# Fitting a nanobody to a bacterial RNA-binding protein

The starting design is a nanobody whose three binding loops, CDR1 to CDR3, lie across a largely helical face of a bacterial RNA-binding protein, or possibly one domain of it. All structures and binding outcomes here come from computation, not measurement.

Target sequence: MKAEPIAKTLEAVFHQICSSQKNQQQVIYEILNSELDEKESRHIQPWDFKDKVLTLRVDSPARMYSLNLKKAKLLKVLQEKAGKDIISEIRLRIGPVKQS

Starting nanobody: QVQLVESGGGLVQAGGSLRLACIASGRTADIYYAAWFRQAPGKEREFVAAIAWIVGNTYYGESVKGRFTISRDNAKNTVYLQMNRLKPEDTAVYFCAAQSRFPGRGLRPEDYDFWGQGTQVTVSS

Numbering runs sequentially along each chain and follows no antibody scheme. CDR1 reaches the target's K22, Q26, Y29 and N33. CDR2 covers a greasy patch formed by the target's F14, I17 and V27, and its backbone hydrogen-bonds to the target's E30. CDR3 stretches from the target's Y29 and P46 over to its E38 and R42.

Every swap is in the nanobody. Each design is built on the best one so far, the working design, and compared with it.

## CDR3 at the target's R42, CDR1 at its K22

We begin with R108->S. This CDR3 arginine lies against the target's R42, bringing like charges close together. Against the working design, the swap is predicted to give a poorer binder. No reliable bound arrangement emerges. Serine removes the repulsion, but perhaps also a useful length of side chain.

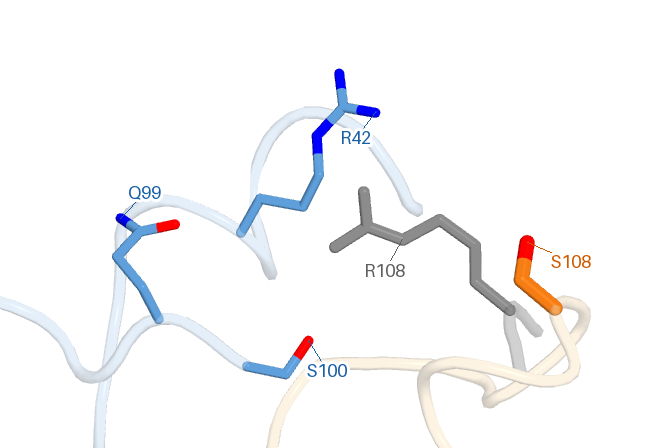
R108->S near the target's R42, Q99 and S100, with the old side chain gray, the new one orange and target residues blue. Dashes in these pictures mark polar contacts in a single prediction; some don't hold up in repeat predictions, and the text doesn't count them.

A29->S changes a CDR1 alanine that only grazes the target's K22 and Q26. The prediction is a probable wash. Serine hydrogen-bonds to K22 through both side chain and backbone, but bonds to a flexible lysine may offer little over bonds to water. The alanine stays.

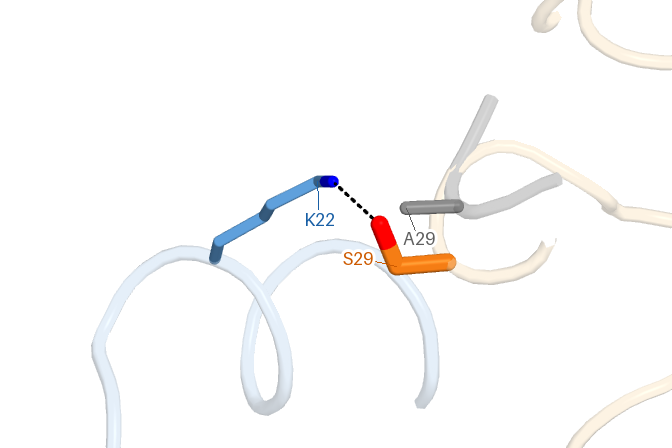
A29->S beside the target's K22.

R108->W returns to the arginine resting on the target's R42. Relative to the working design, predicted binding deteriorates, and the nanobody's placement becomes uncertain. Tryptophan can stack well with arginine, but its broad, rigid ring may not fit here.

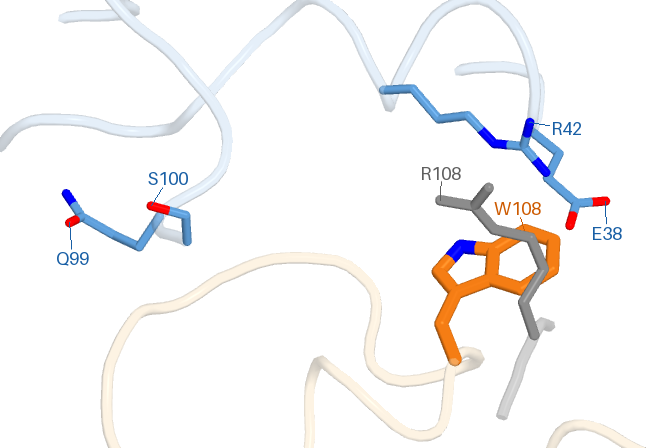
R108->W among the target's E38, R42, Q99 and S100.

D111->N alters the CDR3 aspartate that forms a salt bridge with the target's R42. This is expected to leave a poorer binder, and no dependable pose is found. Asparagine has nearly the same shape without the charge, which suggests that the charge helps seat this loop.

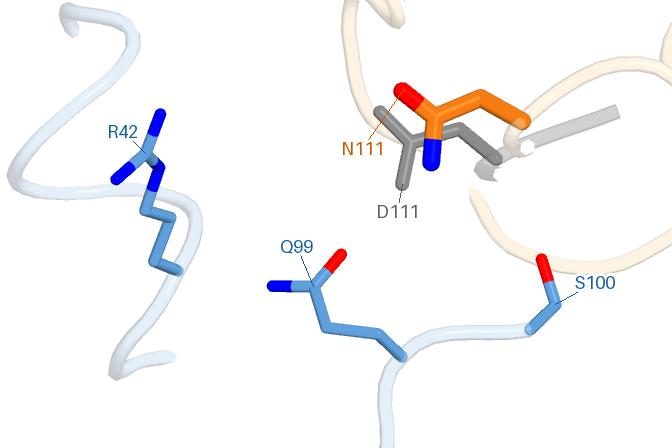
D111->N near the target's R42, Q99 and S100.

R108->I offers the target's R42 a branched hydrocarbon in place of its arginine neighbor. The computed result is roughly a draw. Isoleucine keeps the contact with R42, while the binder's N57 loses its hydrogen bond to the target's S34. Alongside serine and tryptophan, this suggests that a moderately sized aliphatic surface matters more than positive charge. The working design keeps its arginine.

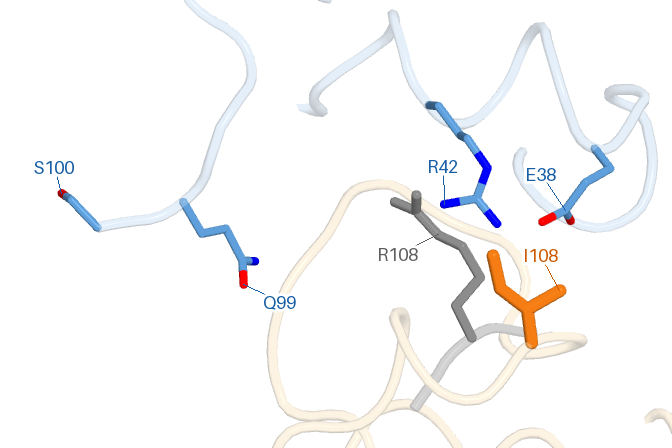
R108->I with the target's E38, R42, Q99 and S100.

D30->N takes the charge off a CDR1 aspartate paired with the target's K22. Predicted binding persists about unchanged. Asparagine only brushes the lysine, and the binder's P103 picks up contact with the target's P46. This salt bridge seems more dispensable than the one to R42, and the swap is set aside.

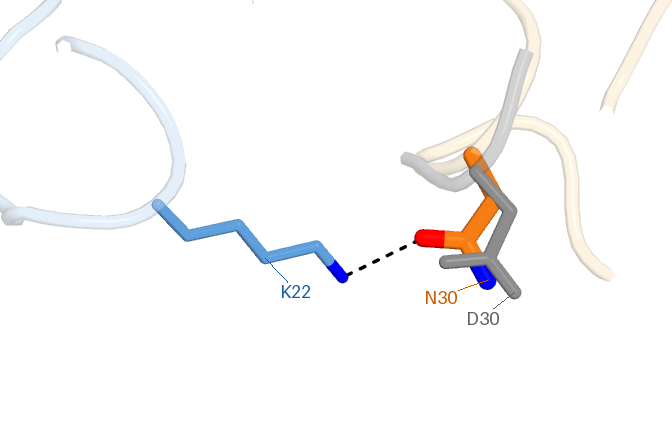
D30->N beside the target's K22.

## Around the target's Y29 and N33

In I31->Y/F102->N/P103->Y, the isoleucine has a backbone hydrogen bond to the target's Q26, the phenylalanine nestles against its Y29, N33 and P46, and the proline meets its R42 and V97. The combination is predicted to leave binding about where it was.

The new Y31 keeps the backbone bond, which needs no particular side chain. N102 still touches the target's Y29 and hydrogen-bonds to its N33, while Y103 leans on its S100. Gains and losses may cancel, and none of these swaps is kept.

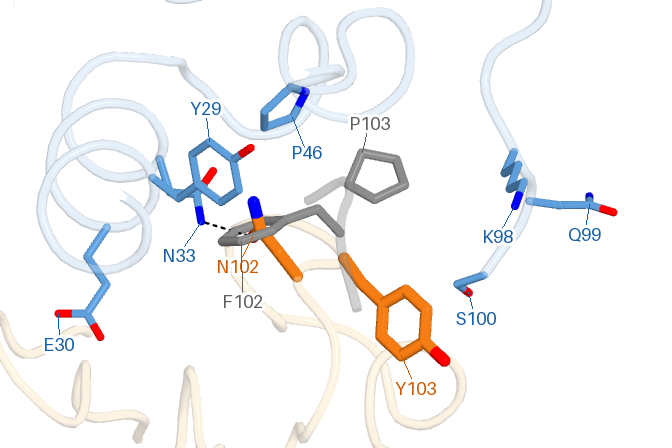
F102->N/P103->Y with the target's Y29, E30, N33, P46 and K98 to S100.

Y33->R/Y59->I/L107->S touches every loop. The binder's Y33 hydrogen-bonds to the target's N33, Y59 skims its S34, and L107 rests on its E38. The forecast is a probable impairment, with no trustworthy pose to inspect. Losing the tyrosine's bond could contribute, but the swaps cannot be separated. The starting sequence remains the working design.

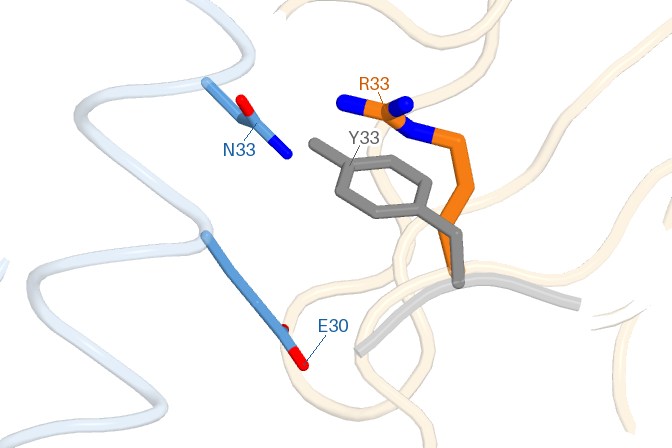
Y33->R facing the target's E30 and N33.

## The CDR2 patch and the middle of CDR3

Next is I54->L/R101->N/P103->S. I54 in CDR2 sits against the target's I17, Q26 and V27, with a backbone bond to its E30. R101 has no lasting target contact, and P103 meets the target's R42 and V97. Predicted binding improves, and this becomes the working design.

Leucine keeps isoleucine's contacts and also reaches the target's N23. N101 stays clear of the target, S103 lightly touches its Q45 and S100, and the bond from the binder's N57 to the target's S34 disappears. Leucine may fit the patch better, or CDR3 may settle differently without its proline. No swap can take the credit alone.

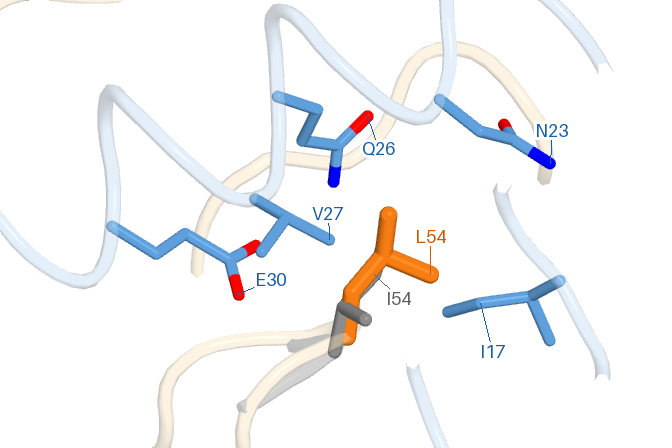
I54->L among the target's I17, N23, Q26, V27 and E30.

A29->S/R105->I/G106->P follows. In the working design, A29 has a backbone bond to the target's K22, R105 hydrogen-bonds to the backbone of its L36, and G106 makes no steady contact. The set is predicted to make a better binder, and all of it carries forward.

I105 tucks against the target's N33, D37, E38 and S41, with a backbone bond to S41. P106 stays off the target, and S29 only grazes its K22 and Q26. Elsewhere, the binder's S103 gains a backbone bond to the target's Q45, while R108 bonds to and E110 touches the target's S100. Since A29->S was neutral earlier, the CDR3 pair is the likelier cause, perhaps with proline stiffening the loop around a well-seated isoleucine.

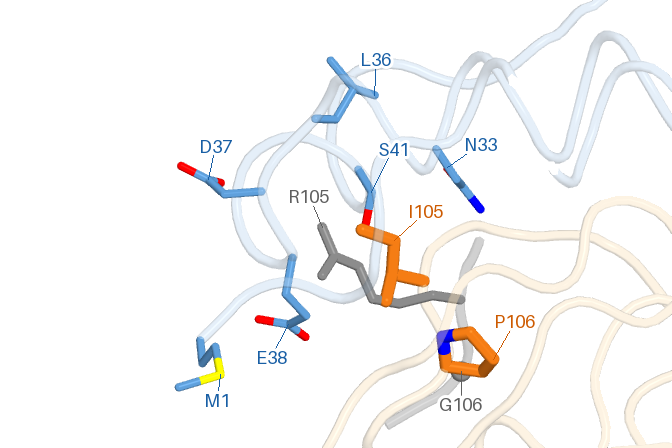
R105->I/G106->P near the target's M1, N33, L36, D37, E38 and S41.

## CDR1 and CDR2 along the target's helical face

Y33->S shortens the binder's tyrosine that hydrogen-bonds to the target's N33. The prediction is a large impairment, and no convincing complex forms. Serine also has a hydroxyl, but presumably cannot hold it far enough out or fill the ring's space.

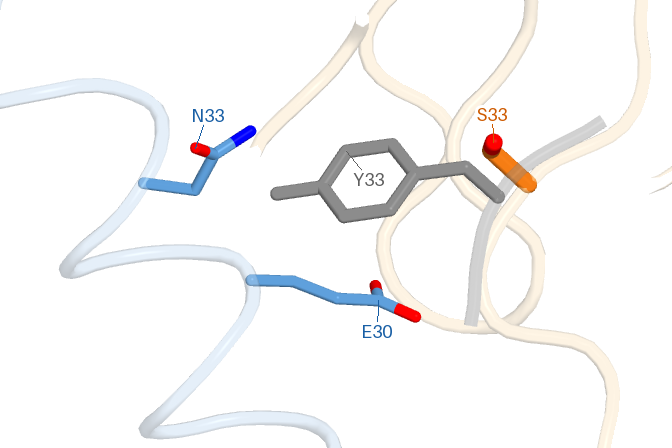
Y33->S opposite the target's E30 and N33.

Y59->F removes the hydroxyl from a CDR2 tyrosine in glancing contact with the target's N33 and S34. Predicted binding deteriorates sharply. Phenylalanine still skims N33, but CDR3 loses its S103 bond to the target's Q45, its I105 contact with E38 and its R108 bond to the target's S100. The hydroxyl may help position the loops, though its own slight contacts don't explain so large an effect.

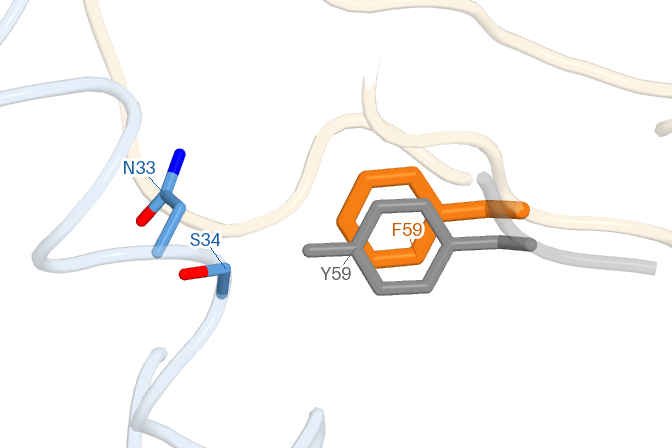
Y59->F next to the target's N33 and S34.

In A52->T/L54->W/E110->D, the alanine sits against the target's E30, the leucine covers its N23, Q26 and V27 while bonding to E30 through the backbone, and the glutamate touches its S100. The result is expected to be a much poorer binder, and its position on the target is unresolved. Larger side chains may crowd CDR2 away from E30, though the shorter acid in CDR3 could also contribute.

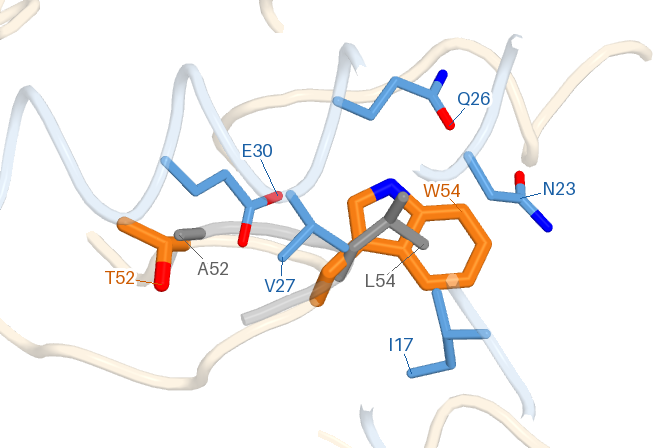
A52->T/L54->W with the target's I17, N23, Q26, V27 and E30.

S29->N revisits the CDR1 position that brushes the target's K22 and Q26. This is a probable wash in the prediction. Asparagine makes a backbone bond to K22, while the binder's Y32 loses touch with the target's Y29. The position seems indifferent among the small residues tried, and serine stays.

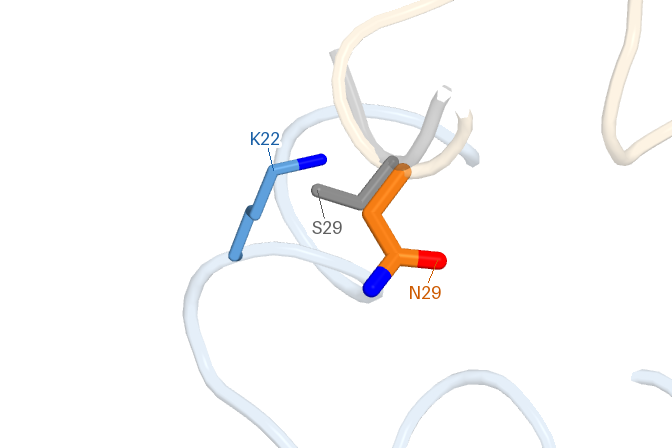
S29->N beside the target's K22.

Y32->F/Y33->S/D111->Y changes the binder's tyrosine lying on the target's Q26 and Y29, the tyrosine bonded to its N33, and the aspartate paired with its R42. Computed binding falls steeply.

F32 keeps its contacts and adds the target's E30, but S33 loses hold of the target and Y111 merely grazes its K98. The binder's S103 and I105 lose their backbone bonds, and I105 leaves the target's N33. New salt bridges, from the binder's D30 to K22 and R108 to E38, evidently don't compensate. Y33->S was very damaging alone and could account for the drop, so this says little about the other swaps.

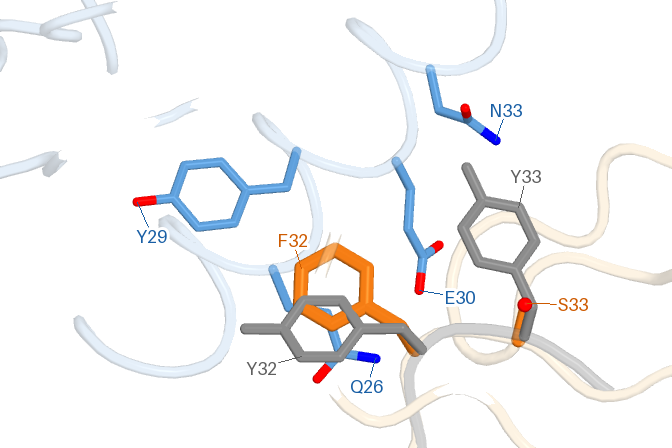
Y32->F/Y33->S facing the target's Q26, Y29, E30 and N33.

## The flanks of CDR3

S100->V changes the binder's own S100, which has no steady contact with the target. The swap is predicted to leave a better binder, and it joins the working design. Valine makes no steady contact either, but the backbone bond of the binder's S103 moves from the target's Q45 to its N33. The effect is probably indirect, with a branched side chain restricting the loop's shape.

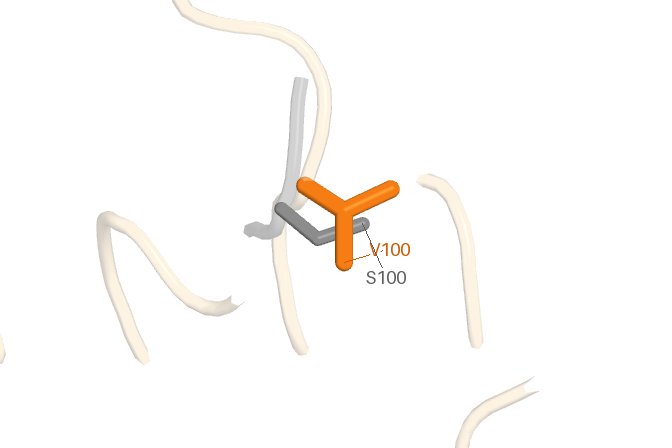
S100->V in the binder, with no target residue close enough to be drawn.

R108->E reverses the charge of the arginine lying against the target's R42. The computed outcome is a severe impairment. Glutamate only brushes the target's R42 and S100, the binder's S103 loses its bond to N33, and I105 loses contact with D37. Despite the apparent charge match, an acid may be unwelcome near the target's E38 and the binder's own E110 and D111. The arginine stays.

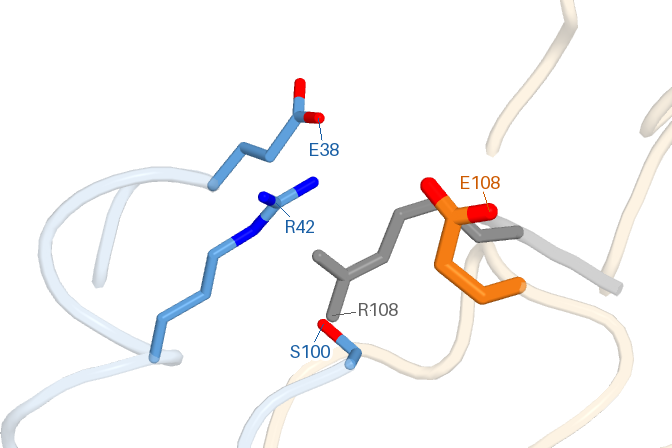
R108->E among the target's E38, R42 and S100.

## What this target wants from a binder

The best design carries A29->S/I54->L/S100->V/R101->N/P103->S/R105->I/G106->P. It is predicted to bind far better than the start, with a confidently modelled interface.

Final nanobody: QVQLVESGGGLVQAGGSLRLACIASGRTSDIYYAAWFRQAPGKEREFVAAIAWLVGNTYYGESVKGRFTISRDNAKNTVYLQMNRLKPEDTAVYFCAAQVNFSGIPLRPEDYDFWGQGTQVTVSS

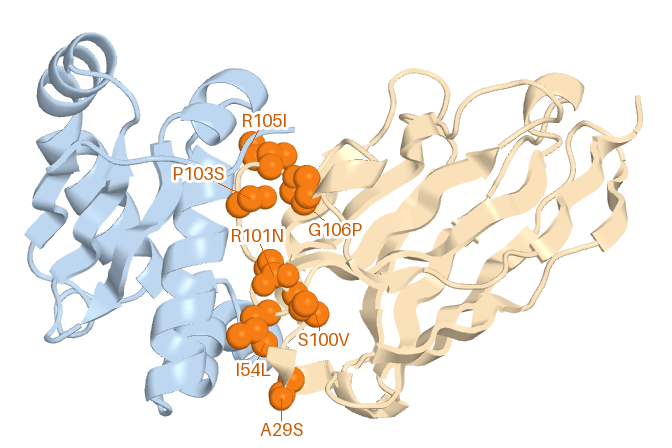
The whole final complex, with the target pale blue, the binder pale orange and side chains that differ from the start as orange spheres.

The predictions favor a CDR2 whose backbone, at W53, L54 and V55, bonds to the target's E30, with medium aliphatic side chains at 54 and 55 covering the area around its V27. Added bulk at binder positions 52 and 54 looks risky, though it was only tried in combination. The binder's Y33 and Y59 are best left as tyrosines: the first bonds to the target's N33, and the second seems to need its hydroxyl.

In CDR3, the favored arrangement puts F102 against the target's Y29, N33 and P46, and I105 against its N33, D37, E38 and S41. Valine at binder position 100 helps without steady contact, and proline at 106 may do likewise. Position 108 accepts arginine or isoleucine against the target's R42, but fares poorly with serine, tryptophan and especially glutamate. Aspartate is the safer choice at 111, although its salt bridge is not among the final model's contacts.

Binder positions 29 and 30, near the target's K22, appear forgiving. Overall, the predictions favor snug packing and well-placed backbone bonds over adding polar contacts at the edge or pairing charges by sign alone.